# Nanobody substitutions against ribosomal protein bS20

The target was small ribosomal subunit protein bS20 from a Bacteroidota bacterium.

Target sequence: MAAPTKKKKKTARSKSALKRQRQIERRRARNLVWKAKLRQALRALRKETDPTKLPQLLRAAHSIIDRVARRNIIHRNKAARYKSRLAHWVAQRLANRSA

Starting nanobody, numbered sequentially: QVQLQESGGGLVQAGGSLRLSCAASGNIFNIDFIGWYRQAPGKERELVAGIFGAYLKVYADSVKGRFTISRDNAKNTVYLQMNSLKPEDTAVYYCAVYILTDEGGGTGIGYWGQGTQVTVSS

Computed backbone of the complex, before any changes:
Amino acid sequence: MAAPTKKKKKTARSKSALKRQRQIERRRARNLVWKAKLRQALRALRKETDPTKLPQLLRAAHSIIDRVARRNIIHRNKAARYKSRLAHWVAQRLANRSA
Amino acid sequence: QVQLQESGGGLVQAGGSLRLSCAASGNIFNIDFIGWYRQAPGKERELVAGIFGAYLKVYADSVKGRFTISRDNAKNTVYLQMNSLKPEDTAVYYCAVYILTDEGGGTGIGYWGQGTQVTVSS
């Protein structure tokens, strides 16, 4: 029963390369899901016309931004910038109703 | 139900300082946002400063570096320290609170104070 080094080496490098590629693809798919959740949360904020719903939508968006940053999908400085800009925008929108 | 009482407004010379207070009473456990807005004659109400949750502060660009918002949770009071006041800061200043409810998926309720006049003379 022969286990030639070249076959084993070729198989191991080929299997290792395929495993690495599958890991990259799984990571990309997870990142796309999180990026889509972020886009959806930002879109929900932009399209909402009732100011009383904006703070809860902001909390949801901030939670997603924090998760996306913890997963290194976006840099933490960009995450902080998004959260700050969204909070400022929401606070300005809360002034637009006399309730 | 929440009631807001503003105080600390008045007449002040340009370059002077004032400290506004807003005391909140009633059912205040779930305050998600509290802040200050102002309205000058003939203008729309605009953001001055606010606090989301316990720590996230926002400021209008026109007041950054001059105004500081702070909150005393034990007294359920928010403060606006206004330094280096300018005539363009003249306005009625309103306190506003947004309280998050669990009904309807966390829909909130906004409350507004009656306002306090700040007049800055040159």

All structures and binding effects here were predicted by computation, and none was measured.

## Y59->G

Y59->G in CDR2 left computed binding essentially unchanged and was not kept. The tyrosine had hydrogen-bonded to target H88 through its backbone, and glycine did the same, so the ring appeared dispensable.

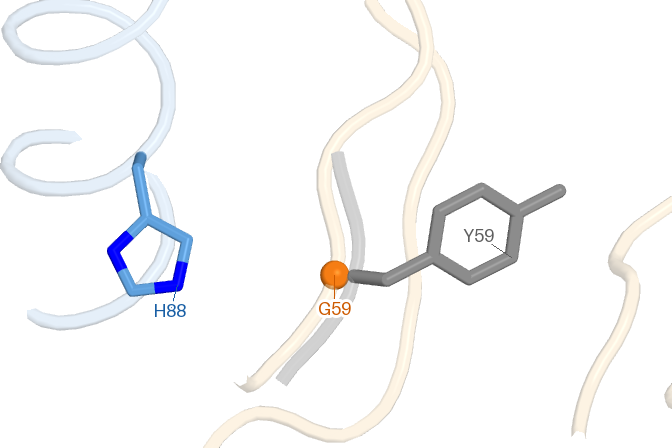
Y59->G beside target H88, with the old side chain gray, the new one orange and target residues blue. Throughout, dashed lines are the polar contacts of just the one model drawn; some don't hold up in repeat predictions, and the text doesn't count them.

## Y98->F and G105->V

This CDR3 mutant, Y98->F with G105->V, scored below the starting design and was dropped. Binder Y98 had rested on target P55, while G105 grazed target Q56. The mutant had no reliable pose, and the effects of removing a hydroxyl and enlarging a glycine could not be separated.

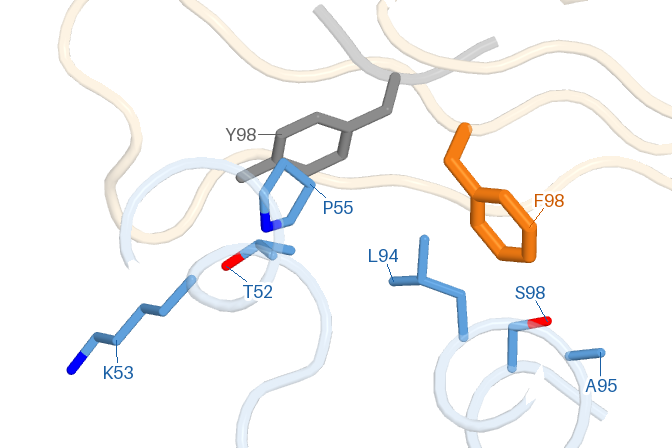
Y98->F with target T52, K53, P55, L94, A95 and S98.

## Y98->I

Y98->I was predicted to improve binding greatly and became the best design so far. Where tyrosine had touched only target P55, isoleucine packed against T52, P55 and L94. A compact, branched hydrocarbon probably fitted this largely nonpolar patch better than a long aromatic. Binder F52 also reached target P55, and the backbones of binder V97 and G106 gained hydrogen bonds to target R97 and Q56, respectively.

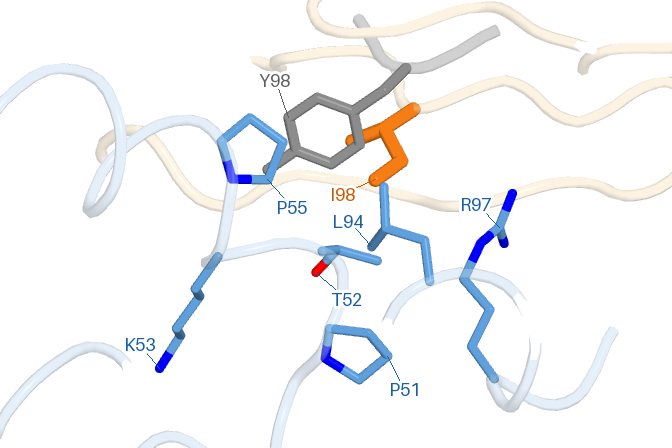
Y98->I among target P51, T52, K53, P55, L94 and R97.

## D32->E

With D32->E in CDR1, computed binding stayed about level, and aspartate was retained. Both acids lay against target P55 and formed a salt bridge with R59, so the extra methylene added no new partner. Binder V97 lost its backbone bond to target R97.

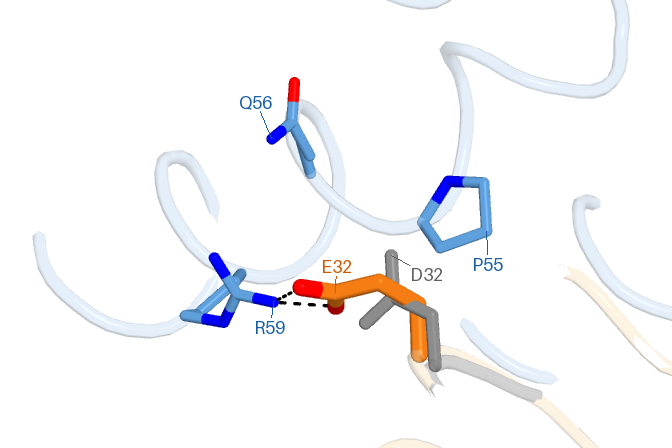
D32->E near target P55, Q56 and R59.

## F33->E

F33->E in CDR1 was computed to be strongly unfavorable and was discarded. The phenylalanine had packed on target A91 and L94, whereas the mutant could not be placed with confidence. Putting a carboxylate against these nonpolar residues probably cost both packing and hydration.

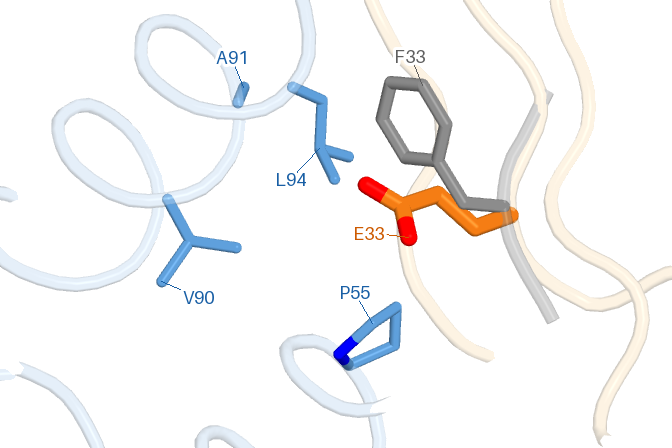
F33->E laid onto the earlier design's pose, with target P55, V90, A91 and L94.

## A96->P

A96->P, at the base of CDR3, scored far below the best design so far and was set aside. Alanine had only brushed target R97, and proline made no lasting contact. The pose shifted: binder L47 and V58 gained target H88 and binder Y55 gained R59, but the D32 salt bridge was lost, as was packing of binder Y37 on target L94 and binder F52 on P55. Proline, which restricts the backbone and lacks an amide hydrogen, may have distorted the support for the loop.

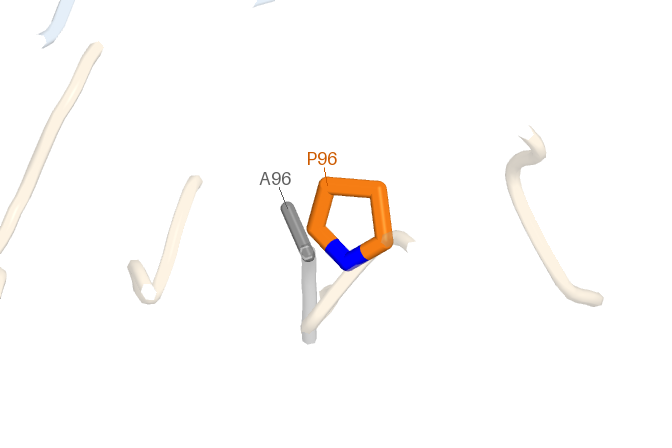
A96->P with the old binder laid onto the new pose and no target residue close enough to draw.

## L56->Y

Computed binding went up with L56->Y in CDR2, making this mutant the best design so far. Leucine had scarcely reached target H62 and A87. Tyrosine packed against H62, K83 and A87 and hydrogen-bonded to the S84 backbone, suggesting that this site suited a longer ring with a polar tip. In the binder's framework, R45 and L47 gained backbone bonds to target Q92, and L47 moved its packing from Q92 to H88. Binder Y59 lost its bond to H88.

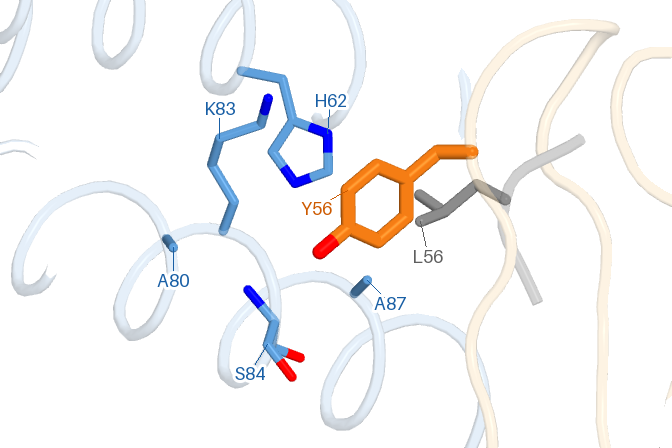
L56->Y among target H62, A80, K83, S84 and A87.

## D32->Y and Y56->A

Together, D32->Y and Y56->A scored about the same as the best design so far and were not adopted. Binder A56 kept none of the tyrosine's contacts. Binder Y32 exchanged the salt bridge to target R59 for packing on L58, R59 and H62, plus a hydrogen bond to H62. One ring may have compensated for the other, although the pose was different and neither substitution was isolated.

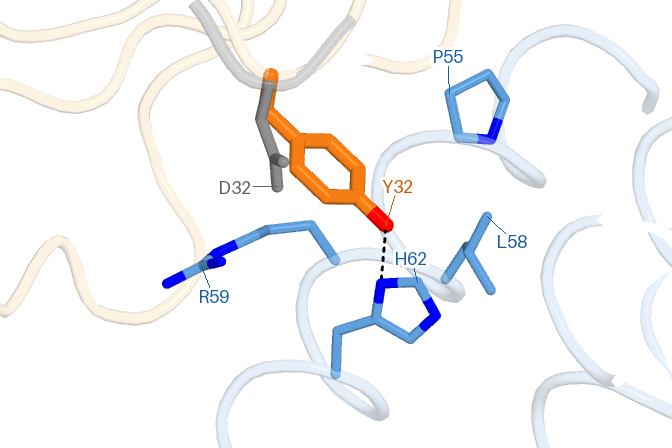
D32->Y with target P55, L58, R59 and H62, the old binder laid onto the new pose.

## D32->V

D32->V was computed to be neutral and was not carried forward. Valine gave up the salt bridge to target R59 and leaned on P55 instead, which suggested that the charge pair was not essential. Binder Y59 regained its bond to target H88, while binder R45, L47 and G106 each lost a contact.

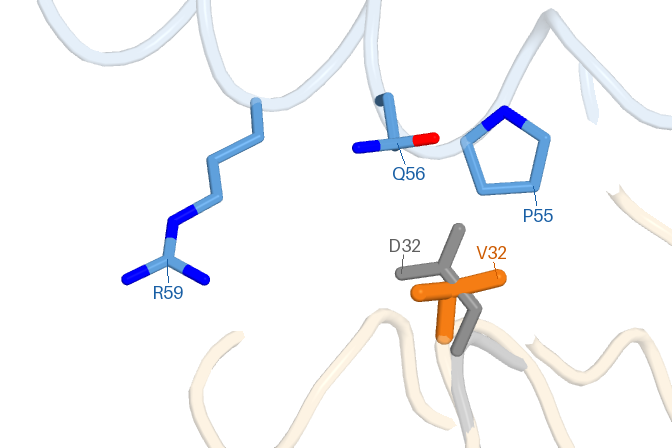
D32->V near target P55, Q56 and R59.

## F52->V

F52->V in CDR2 was predicted to impair binding severely, so phenylalanine stayed. Its ring had spanned target P55, L58, A87, V90 and A91, a hydrophobic surface on the helices. The mutant gave no dependable pose. Valine was nonpolar too, but probably too short to cover that surface.

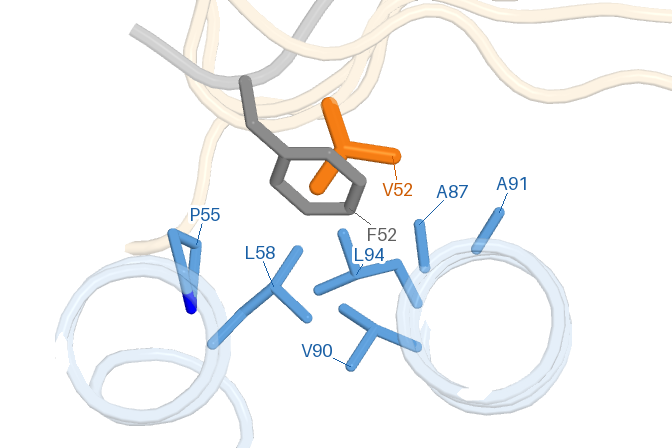
F52->V facing target P55, L58, A87, V90, A91 and L94.

## D32->E and G108->T

The pair D32->E and G108->T scored above the best design so far and replaced it. In CDR3, binder G108 had offered target T52 only a backbone hydrogen bond. Threonine kept that bond, added hydrogen bonds to the side chain and backbone of T52, and packed against it, as its hydroxyl and methyl groups allow. Binder E32 lost the salt bridge to target R59 and only skimmed P55 and Q56. Binder R45 and L47 lost their bonds to target Q92, and L47 left H88.

D32->E alone had been neutral in an earlier design, making threonine the likelier source of the gain, but G108->T was never tried alone.

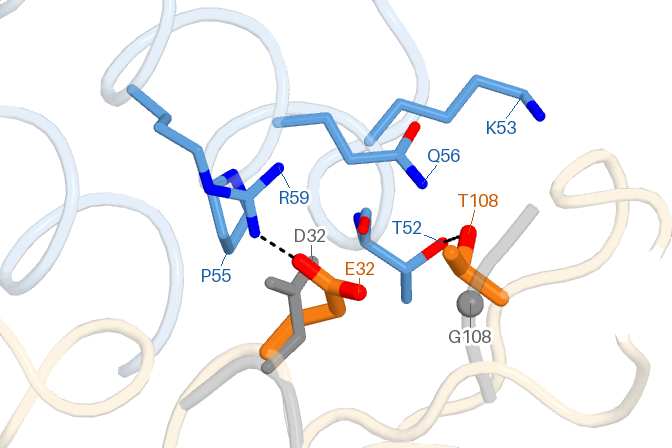
G108->T and D32->E with target T52, K53, P55, Q56 and R59.

## Y55->Q

Y55->Q in CDR2 made little difference to computed binding and was not kept. Tyrosine had packed on target R59 and H62 and hydrogen-bonded to H62. Glutamine held no stable contact, while binder E32 settled against target Q56. The tyrosine's contacts apparently contributed little overall.

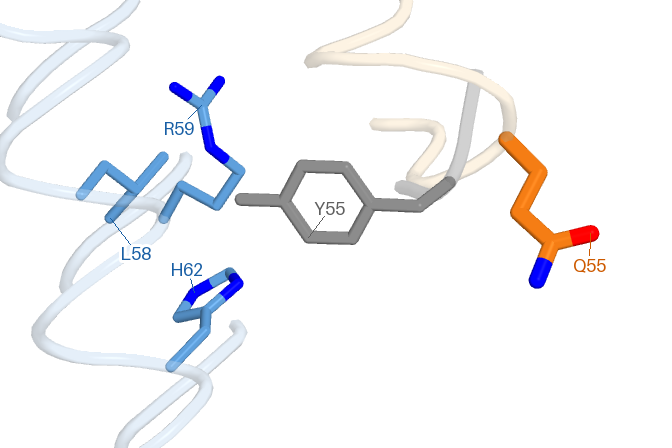
Y55->Q near target L58, R59 and H62.

## F52->W

Computed binding fell sharply with F52->W, and the mutant was dropped. Tryptophan kept all of phenylalanine's target partners, added L94 and hydrogen-bonded to the A87 backbone, so its own contacts did not explain the result. The larger ring may have displaced its neighbors: binder F33 moved from target L94 to A91, and binder Y55 lost its R59 packing and H62 bond, although binder L47 gained H88 and Q92.

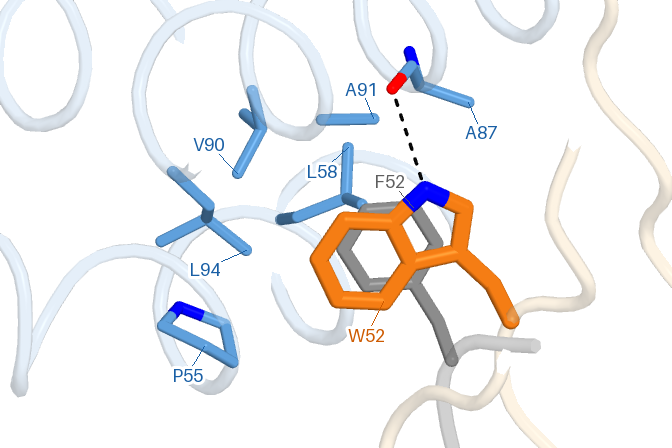
F52->W facing target P55, L58, A87, V90, A91 and L94.

## Y55->R and L100->I

Y55->R with L100->I was predicted neither to improve nor to impair binding appreciably, and was left behind. Like glutamine, arginine at binder position 55 lost the contacts with target R59 and H62. In CDR3, isoleucine grazed target Q56 just as leucine had. Binder E32 gained packing on Q56, and binder T108 lost its backbone bond to target T52.

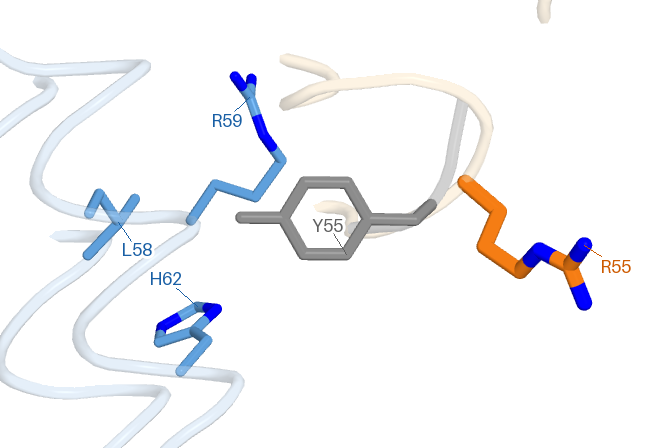
Y55->R near target L58, R59 and H62.

## F52->G and Y111->G

Combining F52->G and Y111->G was computed to be highly unfavorable, and neither was kept. No trustworthy pose emerged. Binder F52 had covered the target's hydrophobic surface, whereas Y111 in CDR3 had only brushed target R97. Given the valine result, losing F52 was a plausible cause, though Y111 might also have supported its loop.

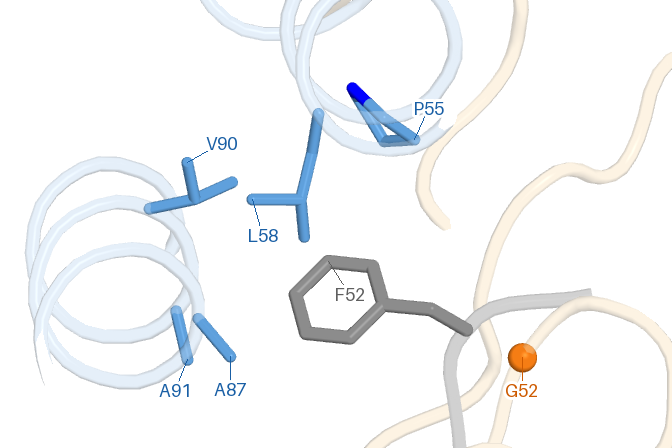
F52->G laid onto the earlier design's pose, with target P55, L58, A87, V90 and A91.

## E103->P

E103->P in CDR3 scored level with the best design so far and was not adopted. Neither residue contacted the target consistently, which probably explained the tolerance. Binder E32 gained packing on target P55, and binder G105 a backbone bond to Q56.

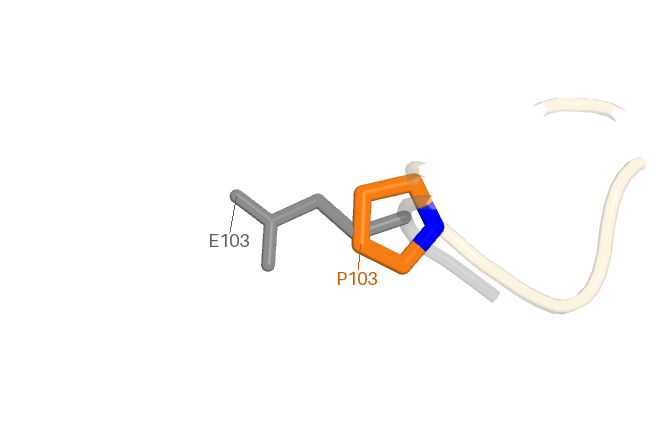
E103->P, with no target residue close enough to draw.

## F33->Y

Computed binding held steady with F33->Y, and phenylalanine was retained. Tyrosine kept the packing on target L94 and added P55, while binder G105 formed a backbone bond to target Q56. Unlike glutamate, tyrosine preserved the aromatic ring, which seemed to be what mattered here.

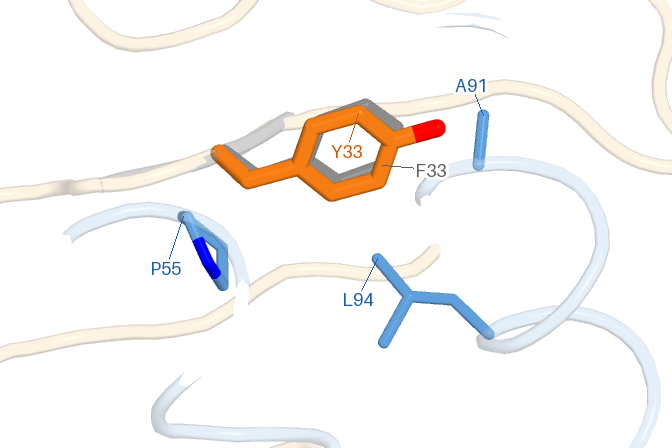
F33->Y beside target P55, A91 and L94.

## The final design

The best design overall carried Y98->I, L56->Y, D32->E and G108->T. It scored far above the starting nanobody, and its interface was predicted with confidence.

Final sequence: QVQLQESGGGLVQAGGSLRLSCAASGNIFNIEFIGWYRQAPGKERELVAGIFGAYYKVYADSVKGRFTISRDNAKNTVYLQMNSLKPEDTAVYYCAVIILTDEGGGTTIGYWGQGTQVTVSS

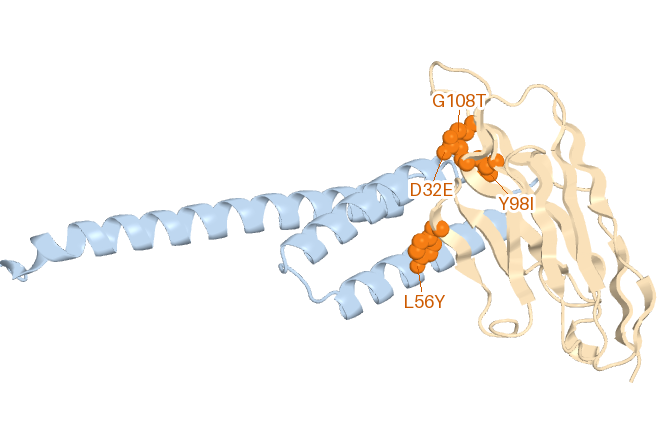
The final complex, with the target pale blue, the binder pale orange and side chains that differ from the start as orange spheres.

## What this target wants from a binder

The predictions favored a closely fitted hydrophobic center. Binder position 52 needed phenylalanine over target P55, L58, A87, V90 and A91, with isoleucine at 98 against target T52, P55 and L94, and an aromatic at 33 against L94. Binder framework residues Y37, L47 and W112 extended this surface around target A91 and A95, though they were never varied.

Around that center, the predictions favored side chains that both packed and hydrogen-bonded: tyrosine at binder position 56 for target H62, K83, S84 and A87, and probably threonine at 108 for target T52. Binder positions 32, 55, 59 and 103 tolerated the changes tried, and the salt bridge to target R59 appeared optional. The substitutions to avoid, by these predictions, were a smaller or larger side chain at binder position 52, an acid at 33 and proline at 96.